Nanobody variants against a DUF3253 domain-containing protein

The nanobody covers a helix, the neighbouring strands and nearby loops of a DUF3253 domain-containing protein from Pseudomonadota, a surface that mixes nonpolar and charged side chains. All structures here are predicted, and the binding outcomes are computed from their interfaces rather than measured.

Target sequence: MSDAKLSRVVEAIEAYFARHPDAADSAEGIASWWLAGAGIEARADEVRNALAILAERGTVVARRMPDGRLIYVRGPRRRDMH

Starting nanobody: EVQLVESGGGVVQPGGSLRLSCAASGFTLLFFEMSWVRQAPGKGPEWVSSIFSLFGDTYYADSVKGRFTISRDNSKNTLYLQMNSLRPEDTALYYCAREDLARPGDWIKSSQGTLVTVSS

Folding the sequences together gives this model.
Amino acid sequence: MSDAKLSRVVEAIEAYFARHPDAADSAEGIASWWLAGAGIEARADEVRNALAILAERGTVVARRMPDGRLIYVRGPRRRDMH
Amino acid sequence: EVQLVESGGGVVQPGGSLRLSCAASGFTLLFFEMSWVRQAPGKGPEWVSSIFSLFGDTYYADSVKGRFTISRDNSKNTLYLQMNSLRPEDTALYYCAREDLARPGDWIKSSQGTLVTVSS
């Protein structure tokens, strides 16, 4: 995945969480629903690369569901990390 | 660069206790699921315990449940494993590992680990 495409996917996920702070979905759901709705075509593996970057920043965290699936939610705001 | 450095291993008698530490750098430990994995001589890796991101739900392998406690100190960016009631079968090289969100099912770990020997 190119650096430009990676940046587009990262920014699109950030923008989606800004509009929908309570949103939660798998990498497949983000690719199929969030990014497709924004006119961005990305595979789930490309979405995971972007989510890993966002997780390093604390913008996103992964929740492991009881069945083992990973669901991504908005990370804590810096003020909420006391 | 993600780095994980384990310490606290040693030689202990059966029934003894040890506390392992895993100092993390290059990332914020709180934002990731963290695990302890061990590898006994001549065997494959065995998952021991995990602590989830943020709220810190903990999980244990049946073989260590009730004896081991995973914890973390976010101000020190450090993961811990308190091991009580140690048995000879707990002898292994212990690694901490971070989930790899780009490759689910894979883990980022150091190559070193810390050796625990429970001698009878």

Numbering is sequential along each chain and follows no antibody scheme. Initially, binder E33 and E99 form salt bridges with target R64, and binder R98 with target E56. Binder F31, F32, F52, L54, L101 and P104 supply packing contacts. Each mutant is built on, and compared with, the best design so far, called the incumbent.

(1) With L to W at position 101 and P to I at 104, binding probably deteriorates. In the incumbent, L101 rests against target A52, A62 and Y72, and P104 against target R48 and L70. The mutant has no reliable pose; added bulk or lost proline rigidity could be responsible.

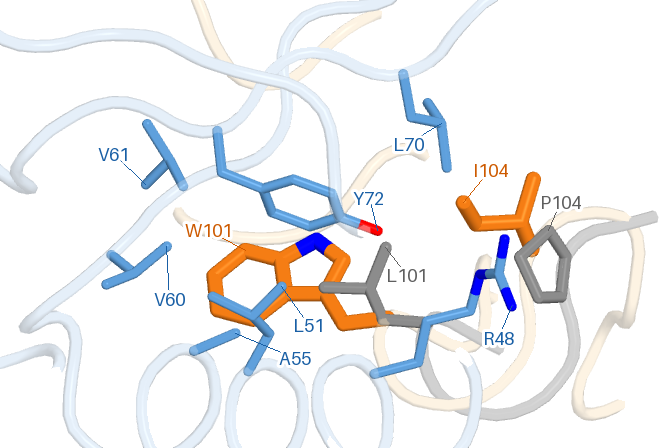
L to W at 101 and P to I at 104 overlaid on the incumbent's pose near target R48, L51, L70 and Y72, with old side chains gray, new ones orange and target residues blue. The close-ups each come from a single predicted structure, whose polar contacts are dashed; some don't hold up in repeat predictions, and the text doesn't count them.

(2) What R to Y at position 98 and P to I at 104 do is reduce predicted binding. Tyrosine cannot reproduce the salt bridge to target E56, and the proline beside target R48 and L70 is again removed. With no dependable pose, the two effects remain unresolved.

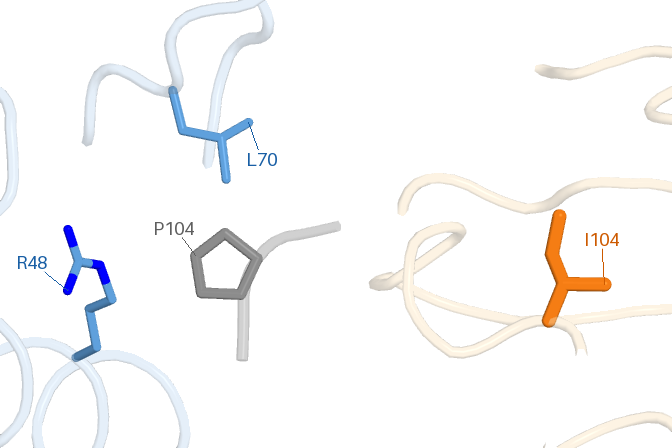
P to I at 104 overlaid on the incumbent's pose, beside target R48 and L70.

(3) As far as modelled binding goes, F to M at position 32 with R to K at 98 is detrimental. F32 lies against target A55 and E56, while R98 pairs with that same glutamate. The mutant keeps hydrophobicity and charge yet cannot be placed confidently, suggesting that side-chain shape matters here.

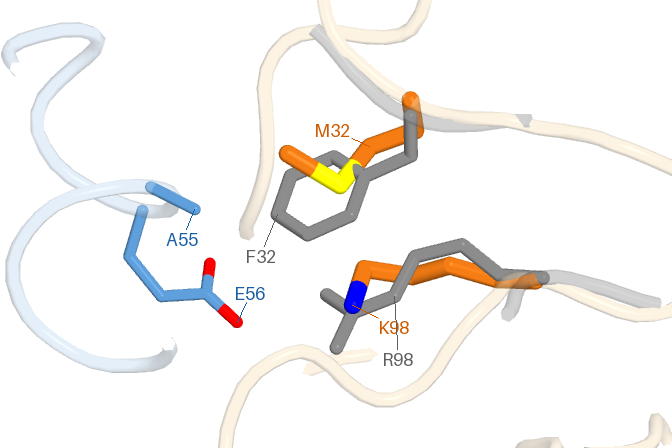
F to M at 32 and R to K at 98 overlaid on the incumbent's pose, beside target A55 and E56.

(4) Should L to V at position 101 be made, recognition of the target is predicted to improve. Leucine touches target A52, A62 and Y72, whereas valine settles against L51 and A52 on the target helix. The shorter, branched side chain may fit there more easily, outweighing the loss of the salt bridge from binder E99 to target R64. This mutant becomes the incumbent.

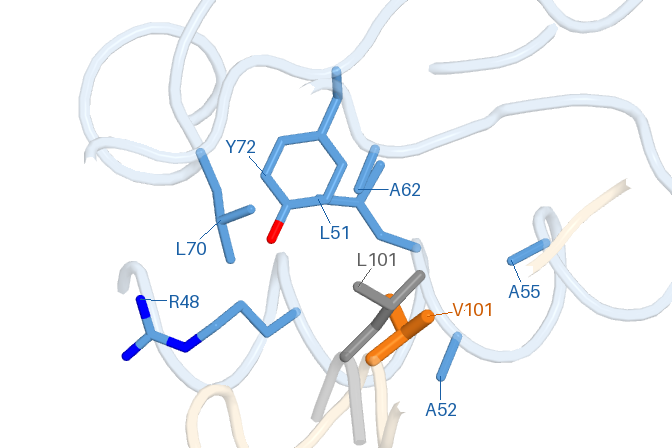
L to V at 101, among target L51, A52, A62 and Y72.

(5) For the mutant with F to Y at position 31 and S to P at 53, binding probably deteriorates sharply. F31 contacts target G58, P76 and M81, and S53 hydrogen-bonds to the backbone of target A62. Proline cannot donate that bond, but without a trustworthy pose the cause stays open.

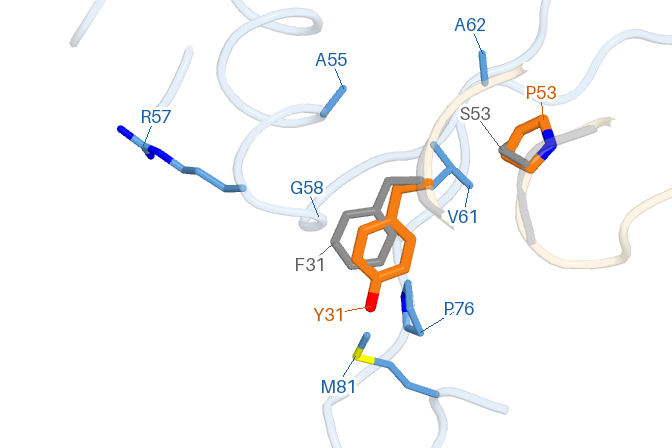
F to Y at 31 and S to P at 53 overlaid on the incumbent's pose, near target G58, A62 and P76.

(6) Together, R to K at position 98 and E to M at 99 greatly reduce expected binding. R98 bridges to target E56, while E99 now only grazes target A62. No firm pose emerges. Lysine's shorter reach may weaken the bridge, although neither mutation is tested alone.

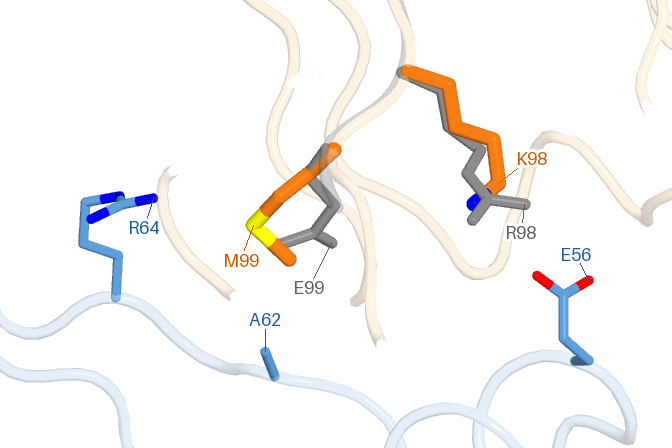
R to K at 98 and E to M at 99 overlaid on the incumbent's pose, near target E56, A62 and R64.

(7) For predicted binding, V to L at position 101 with A to G at 102 is strongly detrimental. V101 sits on target L51 and A52, and A102 brushes target R48, N49 and A52. The mutant differs from the starting nanobody only by glycine yet has no settled pose, so added loop flexibility may contribute.

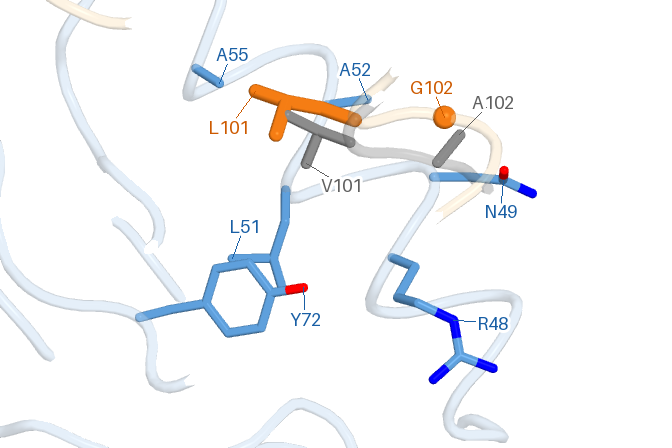
V to L at 101 and A to G at 102 overlaid on the incumbent's pose, near target R48, N49, L51 and A52.

(8) Should F to Y at position 31 and F to E at 52 be made, recognition is expected to improve. Y31 keeps target G58 and P76 and exchanges target M81 for R57. Binder position 52 goes from lying against target R64 to forming a salt bridge with target R63. An acid plausibly suits these adjacent arginines, though credit cannot be divided. Both mutations are carried forward.

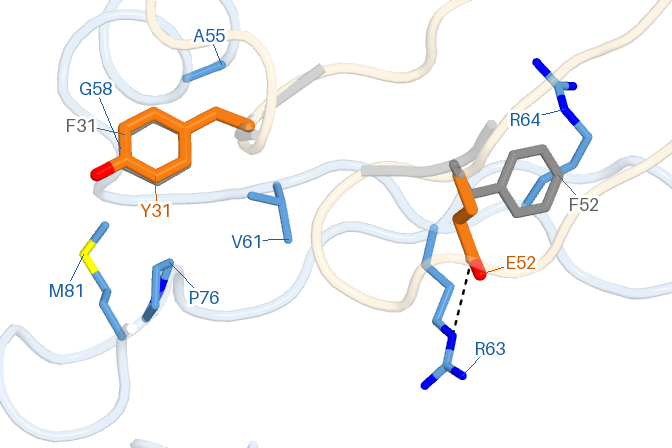
F to Y at 31 and F to E at 52, near target G58, R63, R64 and P76.

(9) With F to V at position 27 and Y to K at 31, binding probably deteriorates severely. F27 only skims target E56, whereas Y31 lies against target R57, G58 and P76. The mutant's placement is uncertain. Lysine may be repelled by the arginine, and valine may support the binder loop less well.

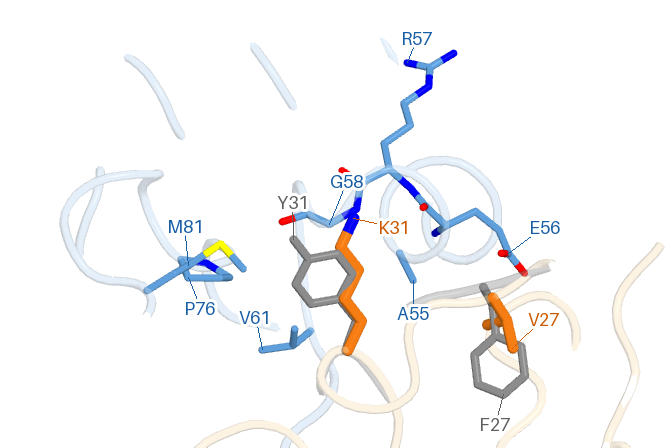
F to V at 27 and Y to K at 31 overlaid on the incumbent's pose, near target E56, R57 and G58.

(10) What L to V at position 54 and F to Y at 55 do is boost computed binding. V54 retains leucine's contacts with target V61 and P76. Y55 stays against target R63 but gives up target V73. A more polar ring may suit the arginine, but the contacts do not clearly explain the gain. Both mutations join the incumbent.

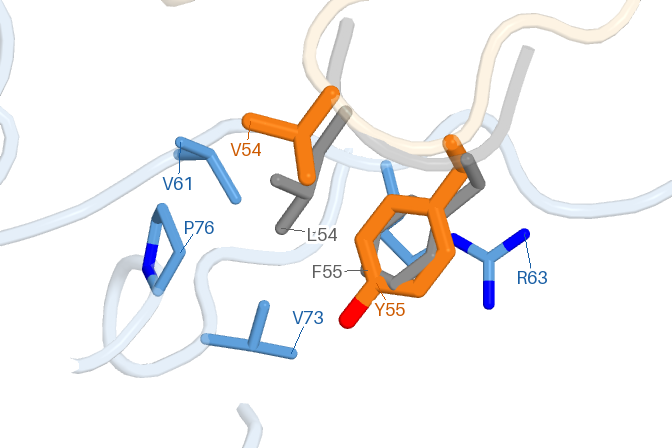
L to V at 54 and F to Y at 55, beside target V61, R63, V73 and P76.

(11) As far as predicted binding goes, V to F at position 101 with P to V at 104 is highly detrimental. V101 nestles against target L51, A52 and A55, and P104 against target R48 and L70. No reliable arrangement replaces these contacts. As in mutant 1, an aromatic ring may crowd the helix, or the loop may need its proline.

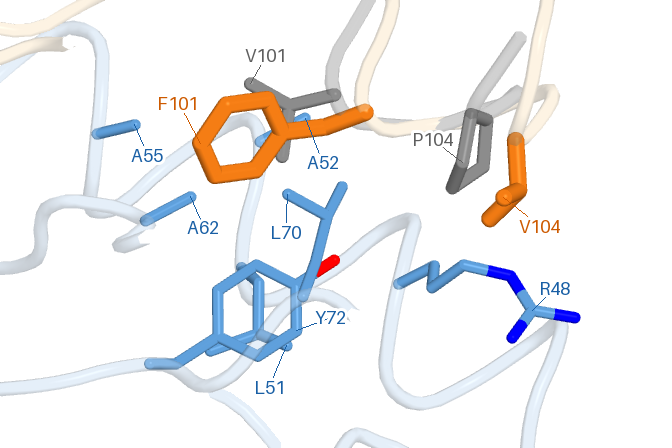
V to F at 101 and P to V at 104, near target R48, L51, A52 and L70.

(12) Should V to W at position 101 be made, recognition is predicted to deteriorate greatly. Valine's fit against target L51, A52 and A55 gives way to an uncertain pose. This single mutation isolates the position and suggests that the helix face leaves too little room for an indole ring.

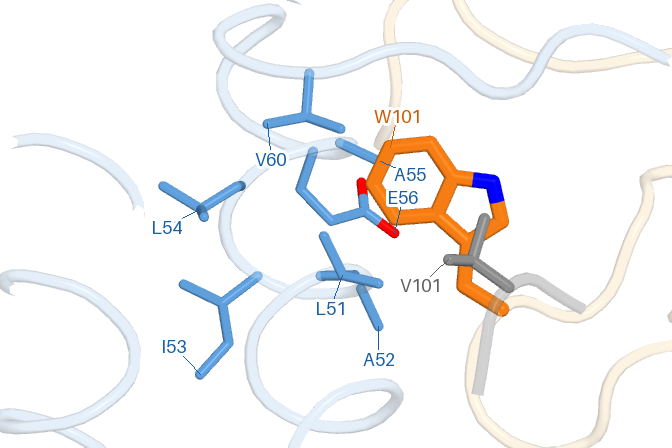
V to W at 101 overlaid on the incumbent's pose, beside target L51, A52 and A55.

(13) For the mutant with F to Y at position 32 and E to V at 52, binding probably deteriorates markedly. Y32 keeps target A55 but loses E56, and V52 touches target R63 without the former salt bridge. The binder shifts, separating its Y31 from target R57 and breaking the bridge from its R98 to target E56. Lost charge pairing on both helix and strand likely contributes.

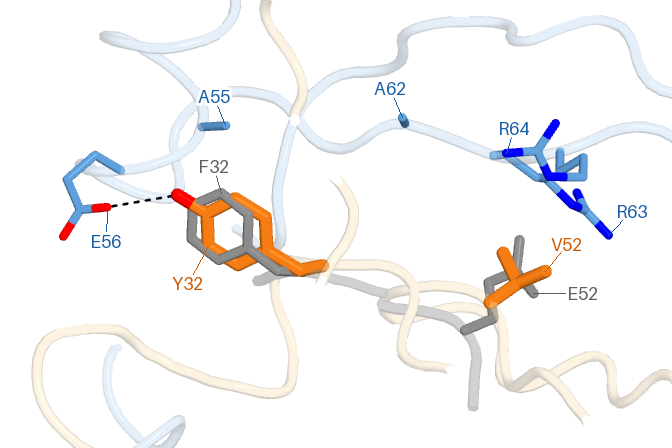
F to Y at 32 and E to V at 52, near target A55, E56 and R63.

(14) The effect of Y to H at position 31 and F to L at 32 is to reduce modelled binding steeply. In the incumbent, Y31 covers target R57, G58 and M81, and F32 covers target A55 and E56. The smaller replacements yield no convincing pose, perhaps because this helix end needs broad rings.

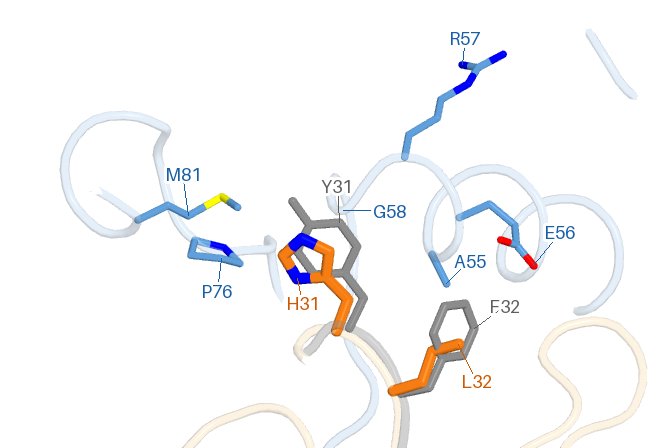
Y to H at 31 and F to L at 32 overlaid on the incumbent's pose, near target A55, E56, R57 and G58.

(15) For predicted binding, S to P at position 53 with D to N at 100 is beneficial. Position 53 trades its hydrogen bond to the target A62 backbone for packing against target V61. Neither residue at 100 touches the target steadily, but binder E99 regains its bridge to target R64 and meets target L70, possibly through a change in loop shape. Both mutations are kept. Y31 and P53, unfavorable together in mutant 5, now coexist, so their effect appears to depend on the surrounding sequence.

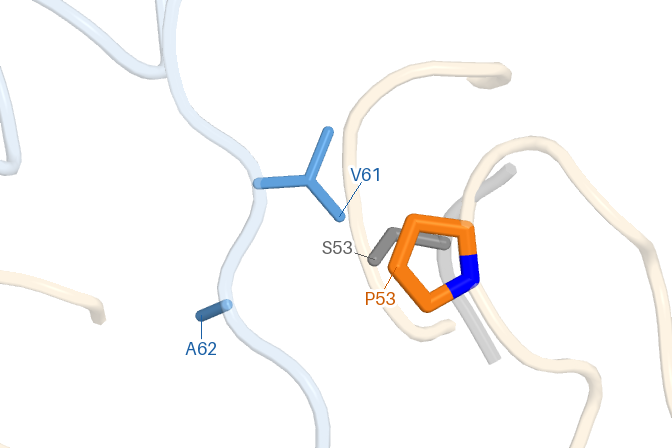
S to P at 53, beside target V61 and A62.

(16) Should Y to F at position 31 and V to L at 101 be made, recognition is expected to deteriorate. F31 keeps target R57 and G58 and adds M81. L101 keeps target A52 and Y72 but exchanges L51 for A62, while binder E99 leaves target L70. This agrees with the preference for valine in mutant 4, though the lost hydroxyl may also matter.

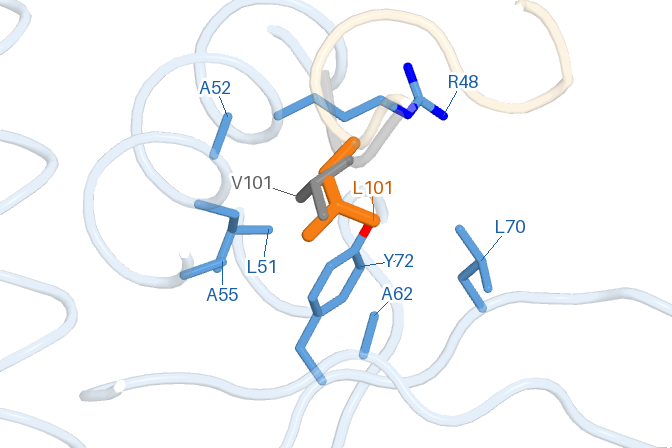
V to L at 101, among target L51, A52, A62 and Y72.

(17) With E to K at position 52 and E to T at 99, binding probably deteriorates drastically. The glutamates that pair with target R63 and R64 are both removed, and no credible pose remains. Lysine may additionally repel this basic strand.

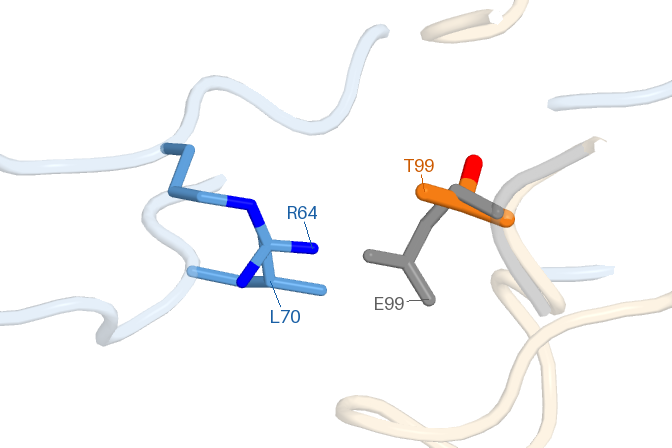
E to T at 99 overlaid on the incumbent's pose, beside target R64 and L70.

Mutant 15 is the best design overall, with a confidently modelled interface and far better predicted binding than the start. It carries Y31, E52, P53, V54, Y55, N100 and V101.

Final sequence: EVQLVESGGGVVQPGGSLRLSCAASGFTLLYFEMSWVRQAPGKGPEWVSSIEPVYGDTYYADSVKGRFTISRDNSKNTLYLQMNSLRPEDTALYYCARENVARPGDWIKSSQGTLVTVSS

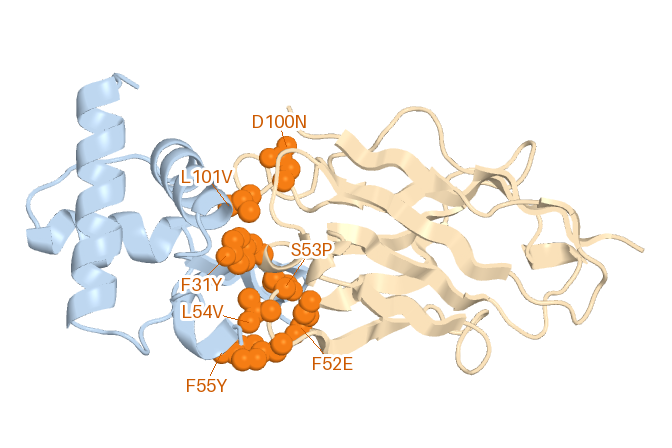
The final complex, with the target pale blue, the binder pale orange and side chains that differ from the start as orange spheres.

The predictions favor a binder that matches the target's charges: acids at binder positions 33 and 99 for target R64, an acid at 52 for target R63, and arginine at 98 for target E56. They favor aromatic rings at 31 and 32 over target A55 to G58, and compact valine at 101 against target L51, A52 and Y72. Binder P53, V54 and Y55 cover target V61, P76 and R63, respectively, and binder P104 covers target R48 and L70.

The predictions disfavor bulk at 101, the preference best supported by single mutations. Paired mutations also argue, less directly, against lysine at 31, 52 or 98, smaller side chains at 31 and 32, glycine at 102, and replacing the proline at 104.